Substitutions in a nanobody against a Burkholderia DUF2188 protein

The target, a DUF2188 domain-containing protein from the Burkholderia cepacia complex: MDHDSFRVGDHEYRFNAVPLTDGGWTTSIVHIDHGKFPPNEQRVDGSKRFATEDDARAHAEVMAHDLAKRQLDETHE

The starting binder, a 114-residue nanobody (VHH): QVQLVESGGGLVQAEGSLRLSCLVSGDGVDLNFLGWYRQAPGKQREFVARILLSSNIDYADSVRGRFTISKDNSKKTLYLQMGSLQPEDTAVYYCRLVFGRIYWGQGTQVTVSS

Here is the predicted structure of the unmutated complex.
């Protein structure tokens, strides 16, 4: 099984391919801030459609890494 | 264009050590999300180790304590130091980068004999 989540400090990013009713796939990211009580959870859905689960999952992982990079940049500003 | 090239594989006796390298090339590439995966004959490719943002490191449970991942940003190279090798570590080892998309290397064969 490919890893479908990762952490950077207190921030956890989960990424998934989500099946669509027409047989295609889209993407979903869940960002969890474990530095809060209770943990703060945000969901980010993609708008792109993919023909295969593998393509959607790869794109979701890239989205999650991009979110993590932005979060890190904001904490250093 | 981005390219990953693994090296350092070979035949080694059980309890031995090997060091794998993955050279990353390409304009503007960063090494924030690099990792190692492996595929044994007849099995699915599996996660081994990865480096994340802020140099956080994850290991698969099966290699924790025996393998050490590291990188050298100036040489654009990812390393995997493998110690206490066992026959079940026999596999093709692949370098993986997430940079705008997912890139894979061609793999390097590691064979551990008893």
């Amino acid at each position: 099984m490919d890893h479908d989540s990762f952490r950077v400090g207190d921030h956890e990013y989960r990424f998934n391919a989500v099946p669509l009713t027409d047989g295609g796939w889209t993407t979903s990211i869940v960002h969890i801030d474990h530095g809060k009580f209770p943990p703060n959870e945000q969901r980010v859905d993609g708008s792109k459609r993919f023909a295969t689960e593998d393509d959607a999952r790869a794109h979701a992982e890239v989205m999650a890494h991009d979110l993590a990079k932005r979060q890190l940049d904001e904490t250093h500003e | 264009q981005v390219q990953l090239v693994e090296s350092g594989g070979g035949l080694v006796q059980a309890e031995g050590s090997l060091r794998l390298s993955c050279l990353v090339s390409g304009d503007g590439v960063d090494l924030n999300f690099l990792g190692w995966y492996r595929q044994a004959p007849g099995k699915q490719r599996e996660f081994v180790a990865r480096i994340l943002l802020s140099s956080n490191i994850d290991y698969a449970d099966s290699v924790r304590g025996r393998f050490t991942i590291s990188k050298d940003n100036s040489k654009k190279t990812l390393y995997l130091q493998m110690g206490s090798l066992q026959p079940e570590d026999t596999a093709v080892y692949y370098c993986r980068l997430v940079f705008g998309r997912i890139y894979w290397g061609q793999g390097t064969q590691v064979t551990v004999s008893s």

The site spans the target's N-terminal loop and strand region, from Met1 to Phe15, and a helical surface from Asp54 to Leu72. All structures and binding effects here are computed, and none is measured. Numbering is sequential along each chain, with no antibody scheme. Substitutions are always in the binder, and each candidate is compared with the parent sequence, the best design up to that point. The starting binder cannot be placed reliably on the target, so its contacts are unknown.

1. Q: Is F33R, which trades an aromatic ring in CDR1 for a positive charge, predicted to strengthen or weaken the complex?
A: Weaken it. The candidate has no reliable placement either, so contacts cannot say why.

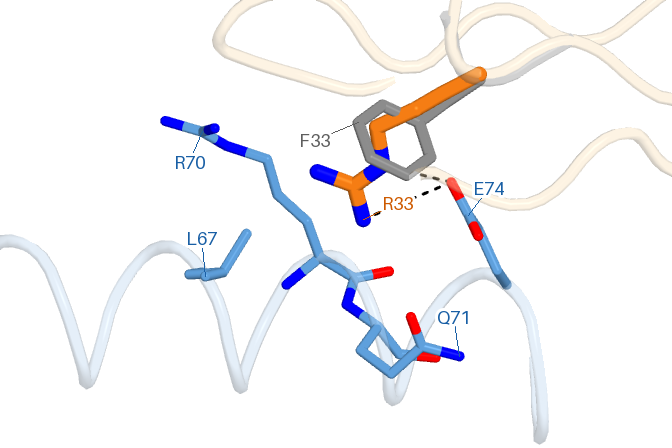
F33R near target Leu67, Arg70, Gln71 and Glu74, with the old binder laid onto the new pose, the old side chain gray, the new one orange and target residues blue. In every panel, a dashed line is a polar contact in that particular model; a bond that most other predictions lack is treated as absent in the text.

2. Q: How does R50M, which removes a charge from CDR2, stack up against the parent sequence on predicted binding?
A: Behind it. The docking stays uncertain, though methionine could not replace any salt bridge that arginine might make.

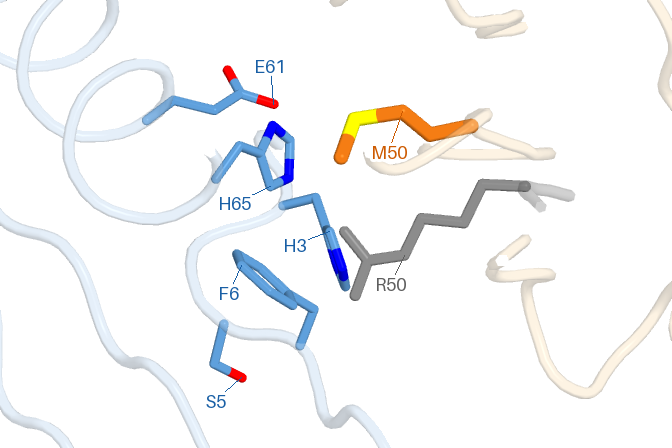
R50M with target His3, Ser5, Phe6, Glu61 and His65.

3. Q: Is R96V, which puts a short hydrophobic side chain in CDR3, a favourable change for predicted binding?
A: No, unfavourable. No dependable pose emerges, but this second loss of an arginine suggests that positive charge may be useful against this acidic target.

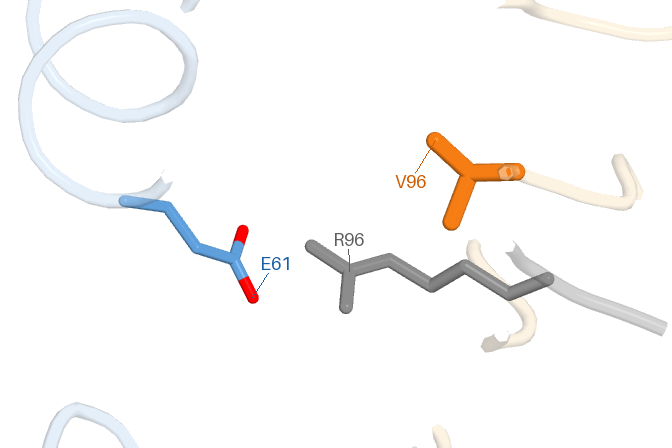
R96V with target Glu61.

4. Q: Does S54V, a polar-to-hydrophobic swap in CDR2, make a better or a worse binder in the model?
A: Neither; it stays comparable. Val54 does settle against target Val8 and Leu72, but the parent sequence stands.

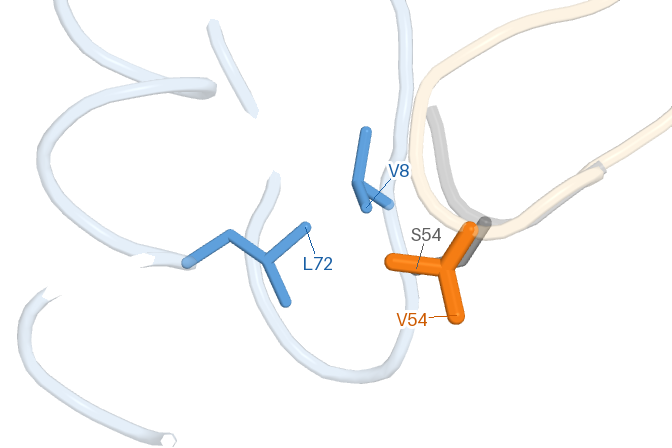
S54V with target Val8 and Leu72.

5. Q: Are F33Y, R50D and R101Q, one in each CDR, together expected to strengthen or weaken the complex?
A: Weaken it. The pose is still unresolved. Two more arginines are gone, which fits the idea about charge, but no single substitution can be blamed.

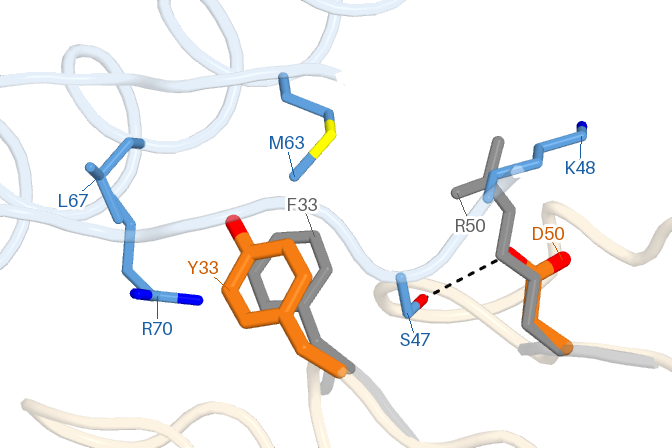
F33Y and R50D near target Ser47, Lys48, Met63, Leu67 and Arg70, with the old binder laid onto the new pose.

6. Q: Where does I102P, in CDR3, stand against the parent sequence on computed binding?
A: Behind it. Proline restricts the backbone and offers less hydrophobic reach, but without a trustworthy pose either explanation is a guess.

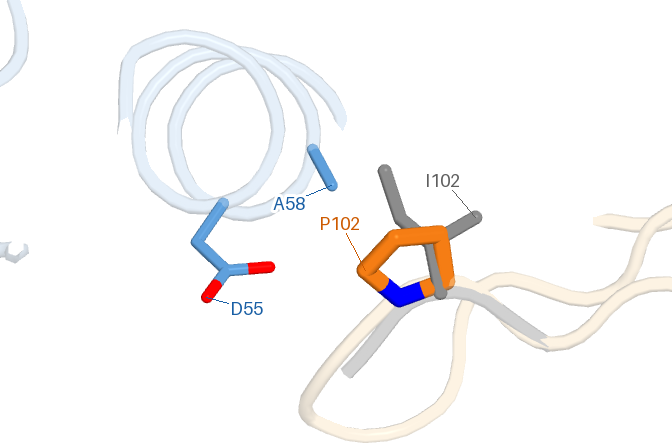
I102P near target Asp55 and Ala58, with the old binder laid onto the new pose.

7. Q: Could you say whether N56Y, which brings an aromatic ring into CDR2, is predicted to favour binding?
A: Yes, it is. The binder now docks convincingly, with Tyr56 lying against target Val8 and Gly9. A broad ring probably suits the exposed surface beside a glycine. N56Y is carried forward.

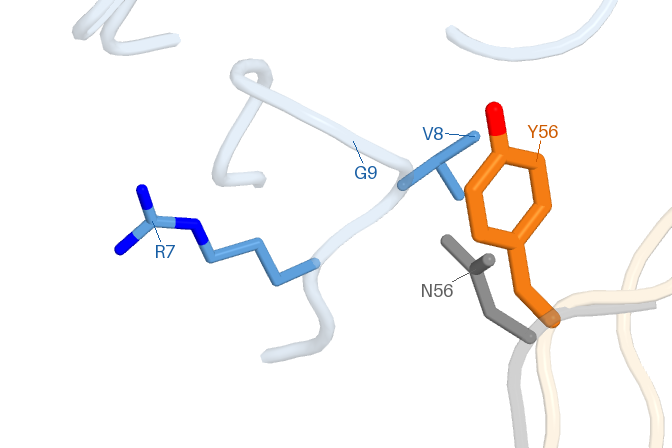
N56Y with target Arg7, Val8 and Gly9.

8. Q: In CDR2, Leu53 rests against target Val8 and Leu72. Does L53F give a better or a worse predicted binder?
A: Neither. Phe53 keeps both partners and adds target Ala68 and Lys69, so touching more residues need not bring a gain.

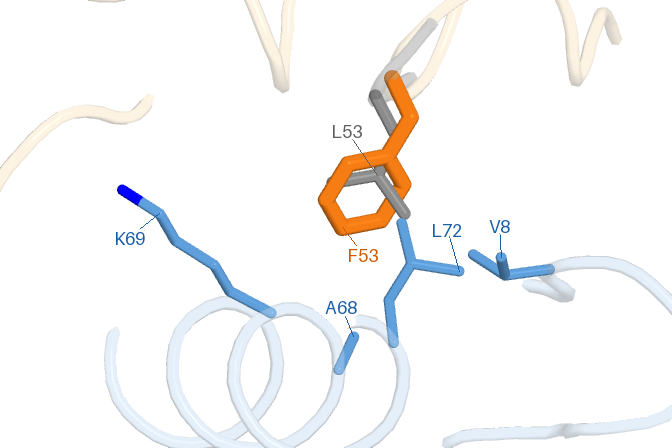
L53F with target Val8, Ala68, Lys69 and Leu72.

9. Q: Binder Phe33 meets target His65, Leu53 meets Val8 and Leu72, and Arg101 grazes Val62. Do F33Y, L53P and R101Y together strengthen or weaken the modelled complex?
A: They weaken it greatly, and the binder loses its defined pose. This candidate cannot show which substitution is responsible.

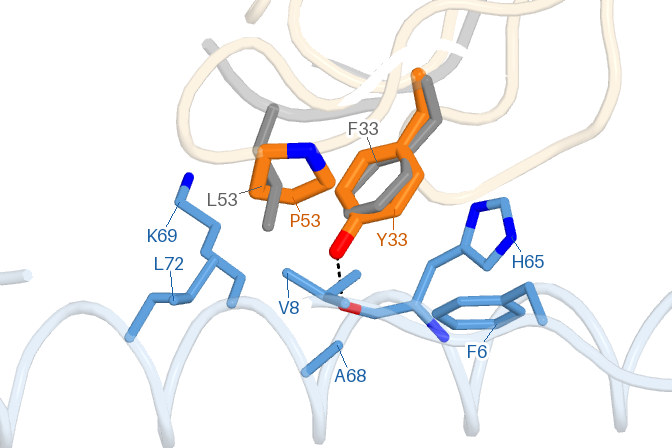
F33Y and L53P with target Phe6, Val8, His65, Ala68, Lys69 and Leu72.

10. Q: Binder Asn32 brushes target Lys69, Phe33 meets His65, and Ser54 has no lasting partner. How does a candidate with N32T, F33Y and S54A compare on predicted binding?
A: It comes out ahead. Thr32 hydrogen-bonds to target His65, while Tyr33 sits against Phe6, Glu61 and His65 and hydrogen-bonds to Glu61. Ala54 makes no steady contact, and binder Val98 gains one with Glu61. The new hydrogen bonds plausibly help, though the credit cannot be divided. All three substitutions are carried forward.

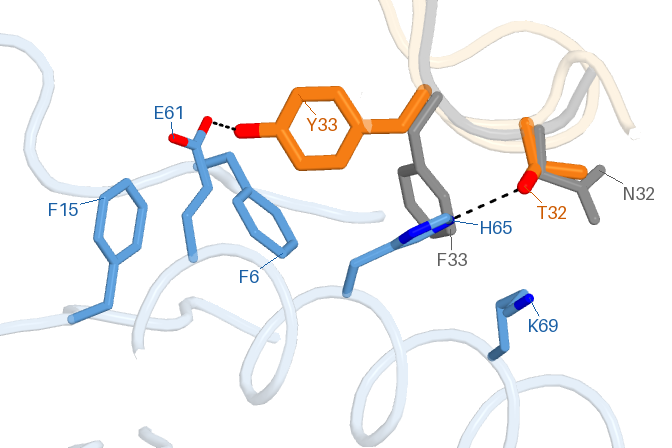
F33Y and N32T with target Phe6, Phe15, Glu61, His65 and Lys69.

11. Q: Asp58, in CDR2, has no consistent contact with the target. Is D58E computed to be a favourable change?
A: It is neutral. The longer Glu58 reaches target Phe6 and hydrogen-bonds to the backbone of Arg7, perhaps gaining only what it costs to immobilise a flexible side chain. Asp58 stays.

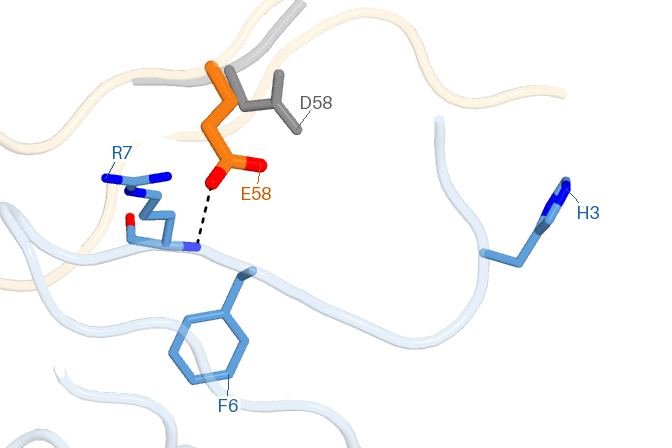
D58E with target His3, Phe6 and Arg7.

12. Q: Binder Tyr33 touches target Phe6, Glu61 and His65, Tyr56 covers Val8 and Gly9, and Asp58 is free. Do Y33F, Y56S and D58E make a better or a worse predicted binder?
A: A far worse one. Phe33 keeps only His65, Ser56 merely skims Arg7, and Thr32 loses its hydrogen bond. A bond from Glu58 to the Arg7 backbone and a new contact between Leu53 and target Ala68 do not compensate. Since D58E alone is neutral, losing one or both tyrosines is the likely cause.

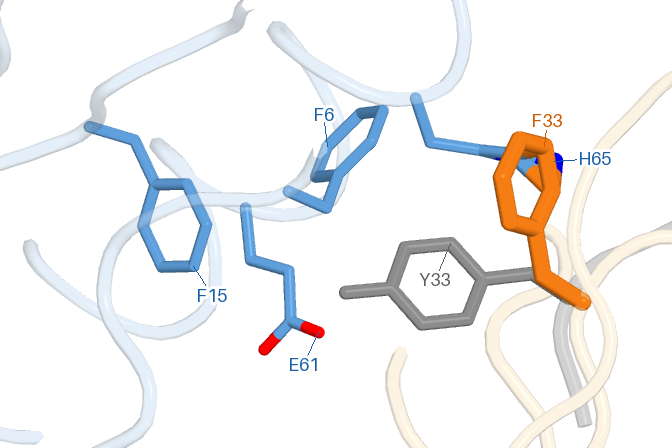
Y33F with target Phe6, Phe15, Glu61 and His65.

13. Q: Gly100, in CDR3, makes only glancing contact with target Val62. Is G100P predicted to strengthen or weaken the complex?
A: Weaken it sharply. Pro100 touches Val62 just as lightly, and binder Phe99 even gains contact with it, so the contacts do not explain the result. The loop may need a backbone shape that glycine allows and proline forbids.

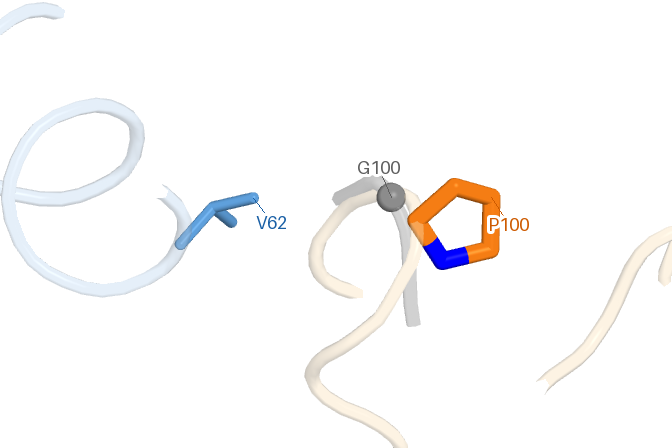
G100P with target Val62.

14. Q: Tyr56 lies over target Val8 and Gly9. How does Y56F stack up against the parent sequence on expected binding?
A: Roughly level. Phe56 covers the same residues, suggesting that the ring matters here and the hydroxyl adds little. Tyr56 is retained.

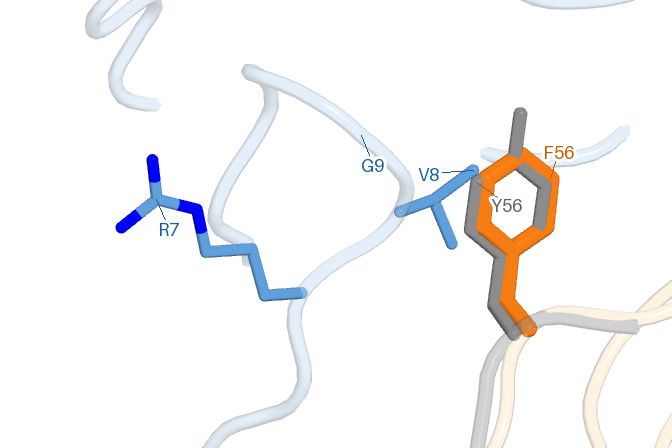
Y56F with target Arg7, Val8 and Gly9.

15. Q: Binder Leu52 contacts target Phe6, Leu53 contacts Val8, Lys69 and Leu72, and Val98 contacts Glu61 and Val62. Are L52I, L53F and V98L together favourable for predicted binding?
A: They are neutral and are not kept. All those contacts survive, with Phe53 adding His65 and Ala68, and Leu98 adding His65. These positions seem to tolerate other hydrophobic shapes, although opposing effects could cancel.

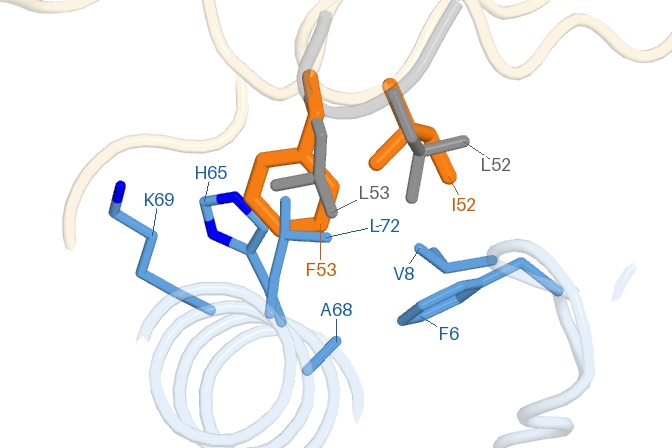
L53F and L52I with target Phe6, Val8, His65, Ala68, Lys69 and Leu72.

16. Q: Val98, in CDR3, nestles against target Glu61 and Val62. Does V98S make a better or a worse binder in the model?
A: A much worse one, which can no longer be placed with confidence. With leucine tolerated in the previous candidate, the likely requirement is nonpolar bulk against the helix, which serine lacks.

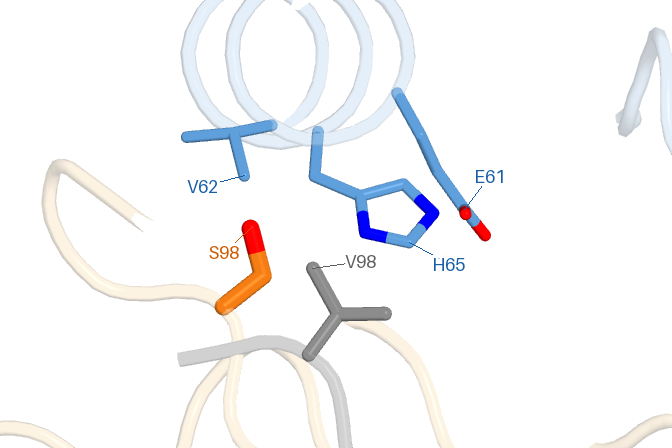
V98S with target Glu61, Val62 and His65.

17. Q: Leu53 touches target Val8, Lys69 and Leu72. Is L53P, on its own, predicted to strengthen or weaken the complex?
A: Strengthen it. The pose shifts, and Pro53 sits against target His65, Ala68 and Lys69. Binder Tyr33 leaves Phe6, meets Val62 and now hydrogen-bonds to Asp66 instead of Glu61. Thr32 trades its hydrogen bond to His65 for packing, and binder Asp30 loses a salt bridge to Lys69. The compact, rigid proline may let CDR2 seat better on the helix. Its presence in candidate 9 came with R101Y and without N32T or S54A, so the surrounding sequence probably matters. L53P is carried forward.

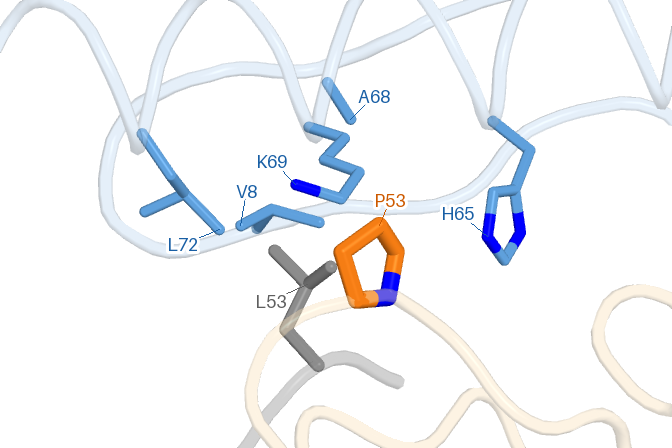
L53P with target Val8, His65, Ala68, Lys69 and Leu72.

18. Q: Tyr33 touches target Val62, His65 and Asp66, and hydrogen-bonds to Asp66. How does Y33F compare with the parent sequence on predicted binding?
A: It falls far behind. Phe33 meets only His65 and Lys69. Binder Ala54 gains target Leu72, but Thr32, Tyr37 and Arg50 lose their packing against target His65, Met1 and Glu61, respectively. Only a hydroxyl has been removed, so its hydrogen bond probably helps hold this pose.

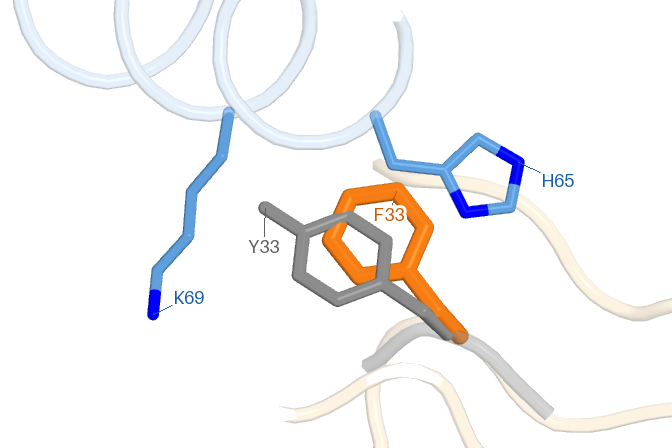
Y33F near target His65 and Lys69, with the old binder laid onto the new pose.

The best design overall is candidate 17, which carries N32T, F33Y, L53P, S54A and N56Y. It has a confidently modelled interface and is predicted to bind far better than the starting binder.

Its sequence: QVQLVESGGGLVQAEGSLRLSCLVSGDGVDLTYLGWYRQAPGKQREFVARILPASYIDYADSVRGRFTISKDNSKKTLYLQMGSLQPEDTAVYYCRLVFGRIYWGQGTQVTVSS

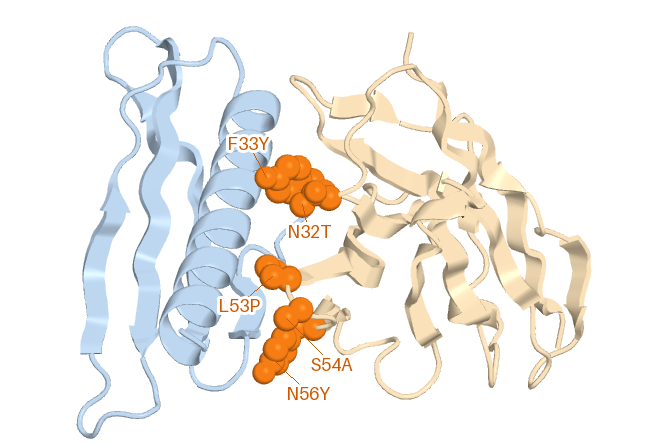
The whole final complex, with the target pale blue, the binder pale orange and the side chains that differ from the start as orange spheres.

What does this target want from a binder? Along the helix, the predictions favor a tyrosine at binder position 33 that can hydrogen-bond to an acidic target residue, with Thr32 and Pro53 beside it against target His65. They favor a hydrophobic side chain at 98 against target Ala58 and Val62, and Ile102 against Asp54 and Ala58. Binder Arg50 and Arg96 both form salt bridges with target Glu61 in the final model, which may explain why replacing either does poorly.

Toward the target's N-terminus, the predictions favor an aromatic ring at binder position 56 over Val8, Gly9 and Leu72, and a hydrophobic residue at 52 against Phe6. Binder Tyr37 meets target Met1, while Phe47, Arg50 and Asp58 engage His3. The changes to avoid, on these predictions, are removing the Tyr33 hydroxyl or either of those arginines, putting serine at 98 and probably at 56, and placing proline at 100 or 102. Extra bulk at 53 or extra length at 58 adds contacts without a predicted gain.